Side chains at the interface of a minibinder and a RelE/ParE family toxin

The target is a type II toxin-antitoxin system RelE/ParE family toxin from Flavobacterium: MVKEVVWSEIAELQIKLISELYELQSSKLKAKNLIKEIVTSSMVLKKFPELGTKQEVYPARNYYYRYILTGHYKLIYFISNQSIVIATVFDTRQNPEKLNIFLNENF

The starting design is an 87-residue minibinder: SSAFWAEFRRLALLALKFVPPEERAGHVEIVRRILEEKNGNDARALQRIKLVVPHFAPVGANEDSEGGYPVTEEEVEALEDVIDAHE

Co-folded model of the target and the binder:
């Protein structure tokens, strides 16, 4: 059964920010290619929703979230009844504690 | 509202300290885009600038935190001019 991939509002704003930073640091073309790569990689989850690695969220130690990697970015998602929800896009060059804090505060 | 502008300004300036100097013109441009696209939606604009801070600043950073890069008066003025033009 194929589930739909849905992007949360926060994930959309994160990808917009990533795109803008890349555009301003490099070029519009490179930013478009990066976003295309991120979005395209998320589509694999339609057929293989459990492909991603379980993402631990401390201190709850829950495994509600999973992630896949695209370049330096984690695409953090969870599986619901009808959808695969992209909760956020996290730049792994940042301190991983920032992701843990974000998931505890926003989800 | 004045509460929105105070908090938005605070977050934009906080992030500026941690943006590498060569990327600061880009930071000012991102702030400009957020405000130009606001269309009266203060909450969304605030949400957007809140996403910028953790991209650059360490966990728990505030105005008194160590780290970041020296900020010139000209860099602060450039950012504040953009904010003031939209306030």
């Amino acid at each position: 059964m194929v589930k739909e991939v849905v992007w949360s509002e926060i994930a959309e704003l994160q990808i917009k920010l990533i795109s803008e930073l890349y555009e301003l640091q490099s070029s519009k073309l490179k930013a478009k290619n990066l976003i295309k790569e991120i979005v395209t990689s998320s589509m694999v989850l339609k057929k293989f929703p459990e492909l991603g690695t379980k993402q631990e969220v401390y201190p709850a130690r829950n495994y509600y979230y999973r992630y896949i990697l695209t370049g330096h970015y984690k695409l953090i998602y969870f599986i619901s009844n009808q959808s695969i929800v992209i909760a956020t896009v996290f730049d792994t060059r940042q301190n991983p504690e920032k992701l843990n804090i974000f998931l505890n505060e926003n989800f | 509202s004045s509460a929105f502008w105070a908090e938005f300004r605070r977050l934009a300036l906080l992030a500026l300290k941690f943006v590498p100097p060569e990327e600061r013109a880009g930071h000012v441009e991102i702030v400009r885009r957020i405000l130009e696209e606001k269309n009266g939606n203060d909450a969304r604009a605030l949400q957007r600038i809140k996403l910028v801070v953790p991209h650059f600043a360490p966990v728990g950073a505030n105005e008194d935190s160590e780290g970041g890069y020296p900020v010139t008066e000209e860099e602060v003025e450039a950012l504040e001019d953009v904010i003031d033009a939209h306030e």

The site centers on a helical stretch of the target, where hydrophobic Ile10, Leu13, Leu17, Leu21 and Leu24 lie among charged Glu9, Lys16, Glu20 and Glu23. It also takes in target Lys98, Ile101 and Phe102. The binder meets it with its second and third helices and the following loop.

Nobody has measured binding here; every structure and outcome is a computer prediction. Each round alters the parent, the best design so far, which is replaced only when a variant improves on it.

Round 1. What's the likely effect of Ala57Glu with Val82Leu?

Result: A predicted loss in binding. Loop position 57 keeps its backbone hydrogen bond to target Lys98, but the glutamate adds no salt bridge. Position 82, in the fourth helix, makes no steady target contact either way. Binder Arg33 gains a salt bridge to target Glu20, while binder Val59 loses target Ile101. Neither substitution can be blamed individually.

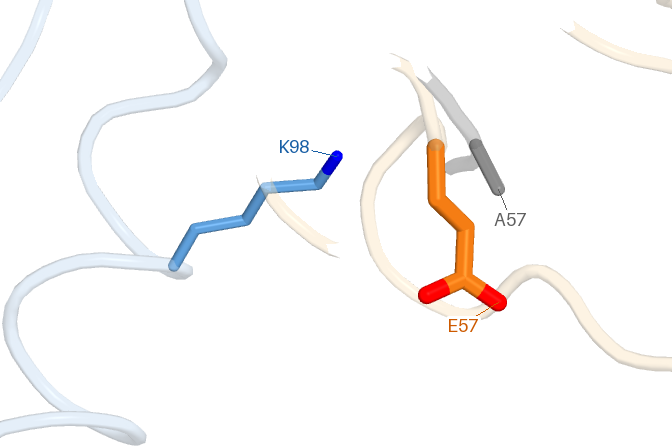
Ala57Glu beside target Lys98, with the old side chain gray, the new one orange and target residues blue. Throughout, dashed lines are the polar contacts of just the one model drawn; the discussion ignores those that don't recur across predictions.

Round 2. Is binding to the target diminished in the Leu51Met variant?

Result: Yes, it is predicted to be diminished. Leu51, in the third helix, packs against target Leu13 and Gln14. Methionine keeps both and reaches target Ile10, but binder Val59 loses target Ile101. The longer, more flexible chain may fit less snugly than leucine.

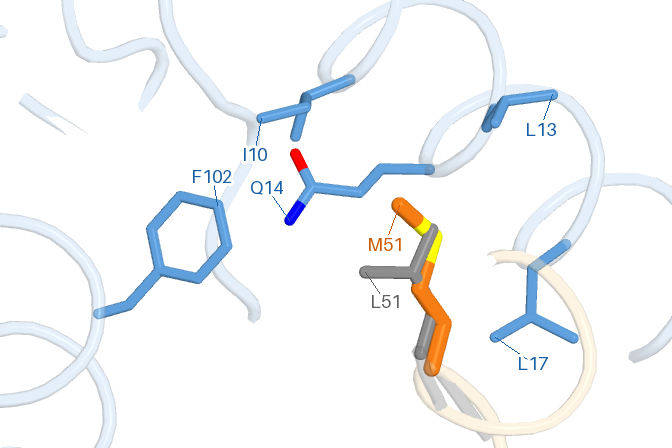
Leu51Met with target Ile10, Leu13, Gln14, Leu17 and Phe102.

Round 3. True or false: Arg44Trp makes the design a weaker binder.

Result: True, it is predicted to become much weaker. Arg44, in the third helix, forms a salt bridge with target Glu9. Tryptophan cannot, and only grazes target Leu13, so it seems to surrender a charge pair for almost no packing.

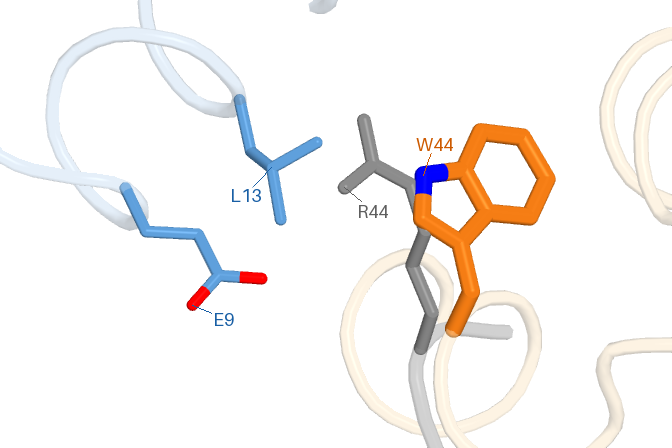
Arg44Trp with target Glu9 and Leu13.

Round 4. Could Ile30Phe with Phe56Tyr boost predicted affinity for the target?

Result: No, the pair is predicted to reduce binding sharply. In the parent, second-helix Ile30 nestles against target Leu17, Leu21 and Leu24, while third-helix Phe56 brushes target Leu21 and Lys98. The variant cannot be placed reliably on the target. A ring at 30 may crowd the leucines, but the added hydroxyl at 56 could also be responsible.

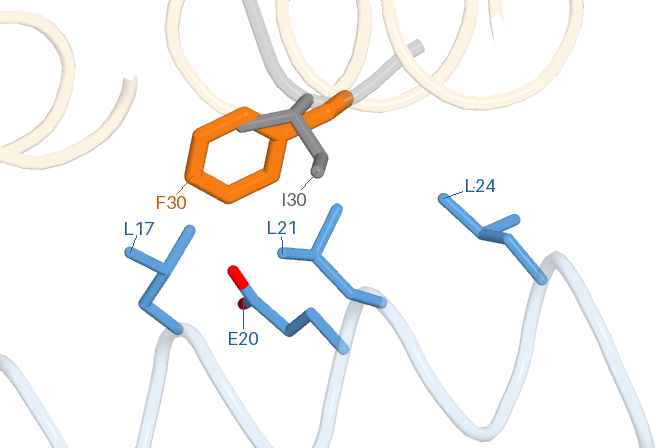
Ile30Phe with target Leu17, Glu20, Leu21 and Leu24.

Round 5. Suppose Glu29Arg were introduced. What would happen to binding?

Result: It would be expected to weaken greatly. Glu29, in the second helix, rests on target Leu24, and with arginine no dependable binding arrangement emerges. That single contact does not explain so large an effect; reversing the charge may upset the binder's own helix.

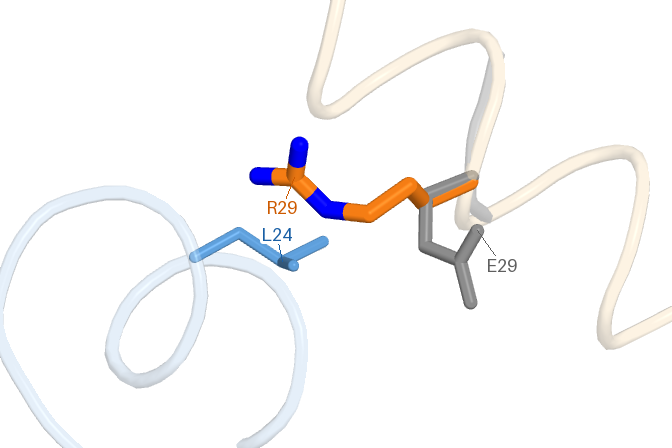
Glu29Arg near target Leu24, with the variant laid onto the parent's pose.

Round 6. Is binding preserved in the variant with Arg33Tyr and Leu51Ala?

Result: No, predicted binding is greatly reduced, and the binder's placement becomes uncertain. Tyrosine cannot make the salt bridge from second-helix Arg33 to target Glu23, and alanine is probably too short to replace Leu51 against target Leu13 and Gln14. This round cannot separate the two effects.

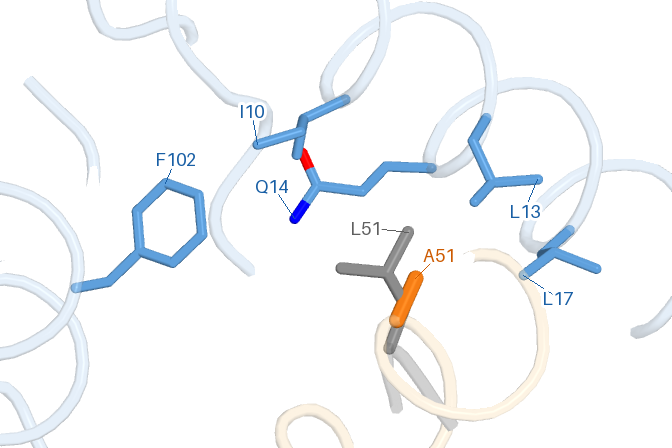
Leu51Ala with target Ile10, Leu13, Gln14, Leu17 and Phe102.

Round 7. What's the likely effect of His55Arg?

Result: A predicted gain in binding. His55, in the third helix, packs against target Leu21. Arginine keeps that contact, adds target Leu17 and forms a salt bridge with target Asp91, although binder Ile30 loses target Leu21. Arginine plausibly suits this spot because its long stem can lie along leucines while its tip reaches an acid. This variant becomes the parent.

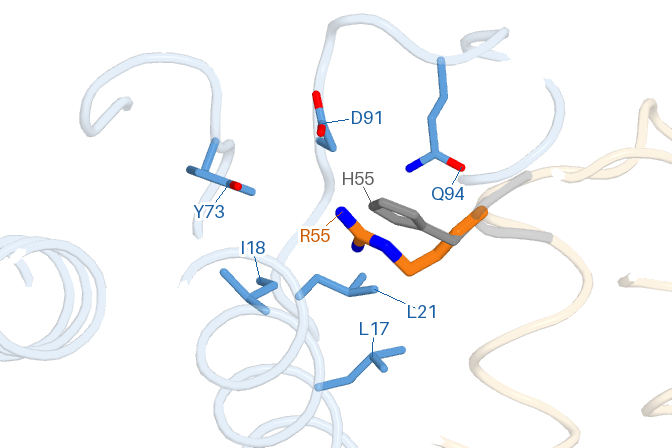
His55Arg with target Leu17, Leu21, Asp91 and neighboring residues.

Round 8. Is binding diminished in the variant with Arg33Tyr alone?

Result: Yes, severely, according to the prediction. With tyrosine replacing the arginine that pairs with target Glu23, the binder again finds no convincing position. A positive charge beside target Glu20 and Glu23 appears important. This substitution could account for round 6 by itself, so that round says little about alanine at 51.

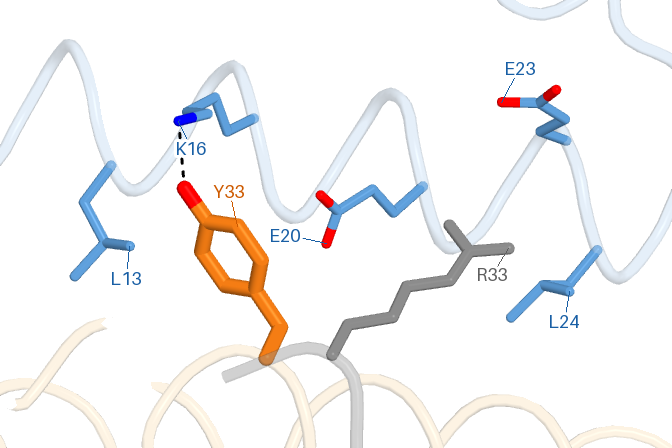
Arg33Tyr with target Leu13, Lys16, Glu20, Glu23 and Leu24.

Round 9. True or false: Val52Tyr makes the design a weaker binder.

Result: True, its modelled binding is weaker. Valine and tyrosine at this third-helix position both pack against target Leu17, and binder Ile30 regains target Leu21. The contacts leave the decline unexplained, though the large ring finds no new partner and may fit awkwardly.

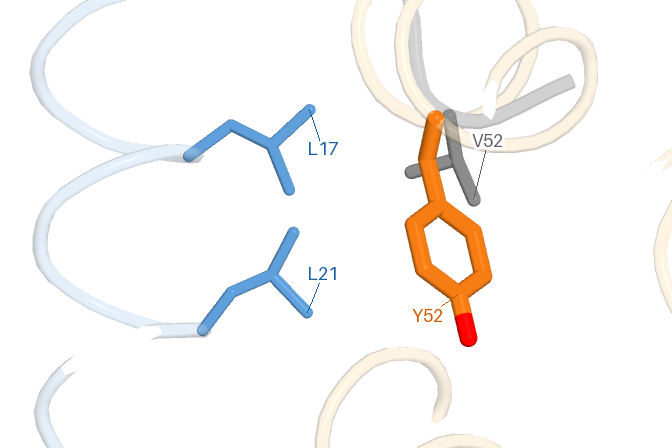
Val52Tyr with target Leu17 and Leu21.

Round 10. Could Gln47Leu with Ile49Met boost predicted affinity for the target?

Result: Yes, the pair is predicted to boost binding. Both sit in the third helix. Gln47 packs only against target Leu13, whereas leucine also covers target Glu9 and Ile10. Position 49 has no steady target contact before or after. Wider nonpolar packing at 47 is a plausible cause, but neither substitution is tested alone. Both join the parent.

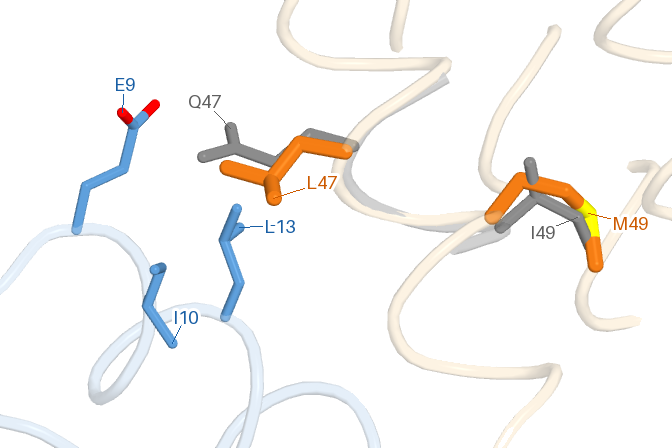
Gln47Leu and Ile49Met with target Glu9, Ile10 and Leu13.

Round 11. Suppose Glu37Ile were introduced. What would happen to binding?

Result: It would be expected to weaken a great deal. Glu37, in the second helix, forms a salt bridge with target Lys16 while sitting near the like charge of target Glu20. Isoleucine loses the bridge and scarcely reaches Glu20. Binder Leu47 also loses target Glu9, and binder Arg48 stops packing against Lys16. The attraction seems to be worth more than the nearby repulsion costs.

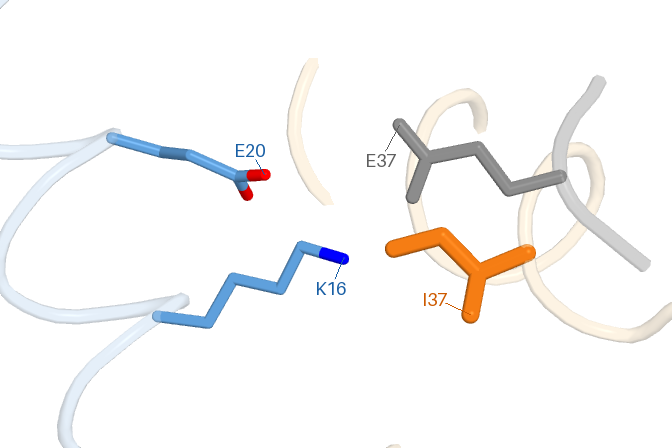
Glu37Ile with target Lys16 and Glu20.

Round 12. Is binding preserved in the Pro54His variant?

Result: Preserved and improved, in the prediction. Pro54, in the third helix, makes a backbone hydrogen bond to target Lys98. Histidine retains it and adds packing against target Lys98 and Phe102, where its flat ring probably fits well. Binder Phe56 settles against target Leu21, while binder Arg55 loses target Leu17. This variant becomes the parent.

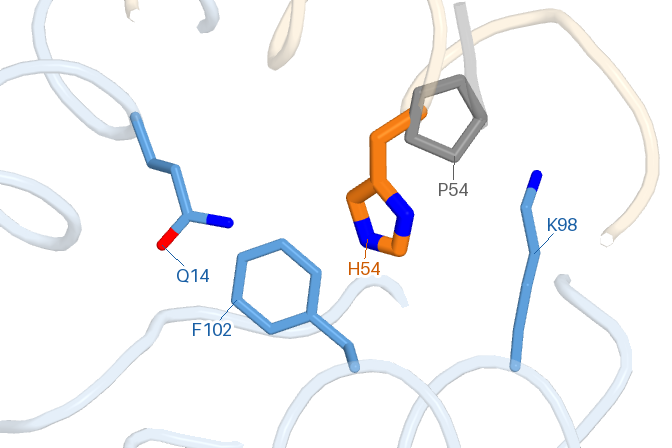
Pro54His with target Gln14, Lys98 and Phe102.

Round 13. What's the likely effect of His54Leu with Ala61Gly?

Result: A large predicted loss in binding. Leucine keeps the backbone hydrogen bond to target Lys98 but not histidine's packing against target Lys98 and Phe102. Binder Leu51 also loses Phe102, and binder Arg33 loses a salt bridge to target Glu20. Loop position 61 has no steady target contact, yet glycine could loosen the loop, so either substitution may contribute.

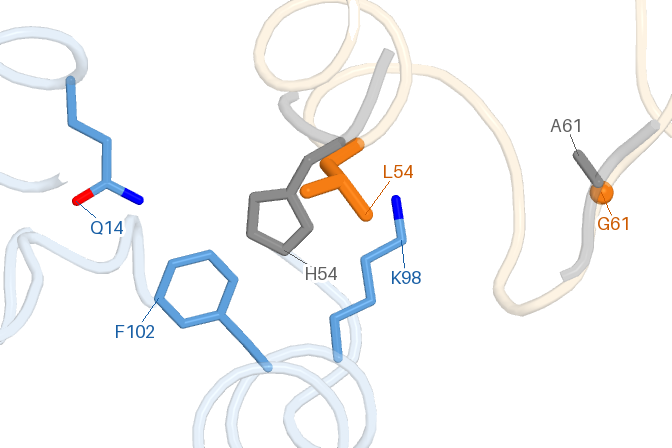
His54Leu and Ala61Gly with target Gln14, Lys98 and Phe102.

Round 14. Is binding diminished in the variant with Glu23Gln and Leu51Lys?

Result: Yes, it is expected to fall steeply, and no trustworthy complex is modelled. In the parent, binder Glu23, in the second helix, packs against and hydrogen-bonds to target Gln25, while Leu51 lies against target Leu13, Gln14 and Phe102. Burying lysine's charge there is probably costly, though glutamine's share is unknown.

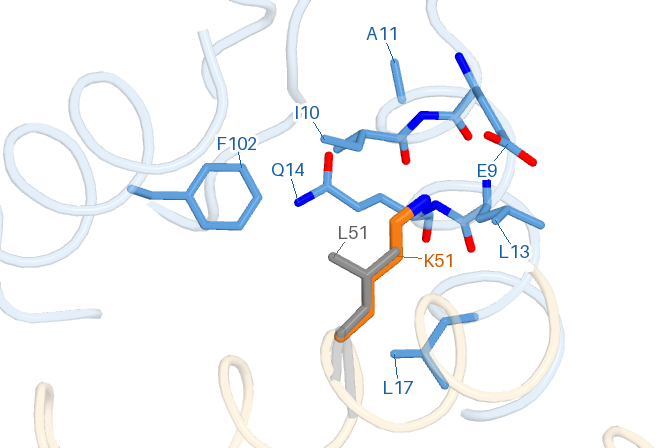
Leu51Lys with target Ile10, Leu13, Gln14, Leu17 and Phe102, the variant laid onto the parent's pose.

Round 15. True or false: Ile30Tyr makes the design a weaker binder.

Result: True, it is computed to be weaker. Ile30 now packs against target Leu17, Glu20 and Leu24; tyrosine trades Leu24 for Leu21. Binder Arg33 picks up target Leu24, and binder Arg55 gains a backbone hydrogen bond to target Lys98 and recovers its lapsed bridge to target Asp91. These gains do not explain a decline, but round 4 is also consistent with a ring fitting poorly at 30.

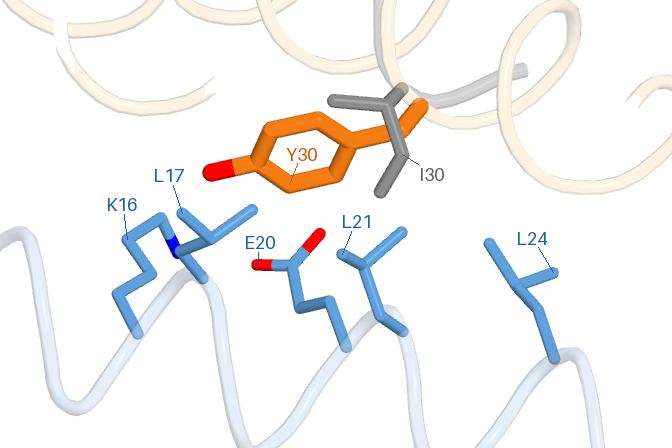
Ile30Tyr with target Lys16, Leu17, Glu20, Leu21 and Leu24.

Round 16. Could Leu51Asp with Arg55Leu boost predicted affinity for the target?

Result: No, the pair is predicted to reduce binding greatly. Aspartate gives up Leu51's packing against target Leu13, Gln14 and Phe102, making only glancing contacts. Arg55 touches the target lightly in this parent, whereas leucine packs against target Leu17 and makes a backbone hydrogen bond to target Lys98. Binder Leu47 loses target Ile10, and binder His54 stops packing against Lys98. A short acid on a nonpolar surface is the likelier culprit, but it is not tested alone.

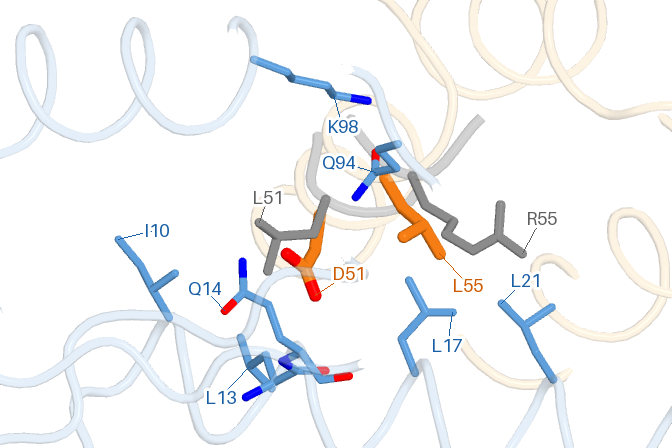
Leu51Asp and Arg55Leu with target Leu13, Gln14, Leu17, Leu21 and Lys98.

The best design comes from round 12 and carries Gln47Leu, Ile49Met, Pro54His and His55Arg. It is predicted to bind far better than the start, with a confidently modelled interface.

Final sequence: SSAFWAEFRRLALLALKFVPPEERAGHVEIVRRILEEKNGNDARALLRMKLVVHRFAPVGANEDSEGGYPVTEEEVEALEDVIDAHE

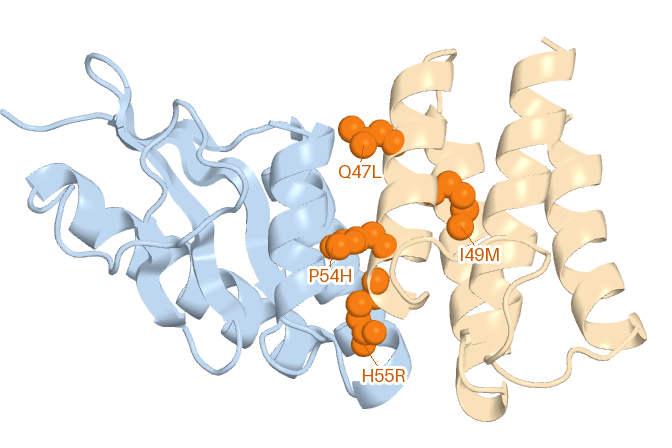
The final complex, with the target pale blue, the binder pale orange and the side chains that differ from the start as orange spheres.

For this target, the predictions favor a nonpolar center of medium-sized aliphatic side chains: binder Ile30, Leu47, Leu51 and Val52 along target Ile10, Leu13, Leu17 and Leu24. Binder Phe56 covers target Leu21. At target Lys98, Ile101 and Phe102, they favor histidine at binder position 54, backbone hydrogen bonds from 54 and 57, and packing by Val59.

Around that center they favor complementary charges, with binder Arg33 facing target Glu20 and Glu23, binder Glu37 facing target Lys16, and binder Arg48 facing target Glu20. Arginine is also preferred to tryptophan at 44 and to histidine at 55, although neither salt bridge persists in the final model.

The predictions argue against aromatic rings at binder positions 30, 33, 44 and 52, arginine at 29, isoleucine at 37 and methionine at 51. Charge at 51 also looks unfavorable, though that evidence comes only from paired substitutions.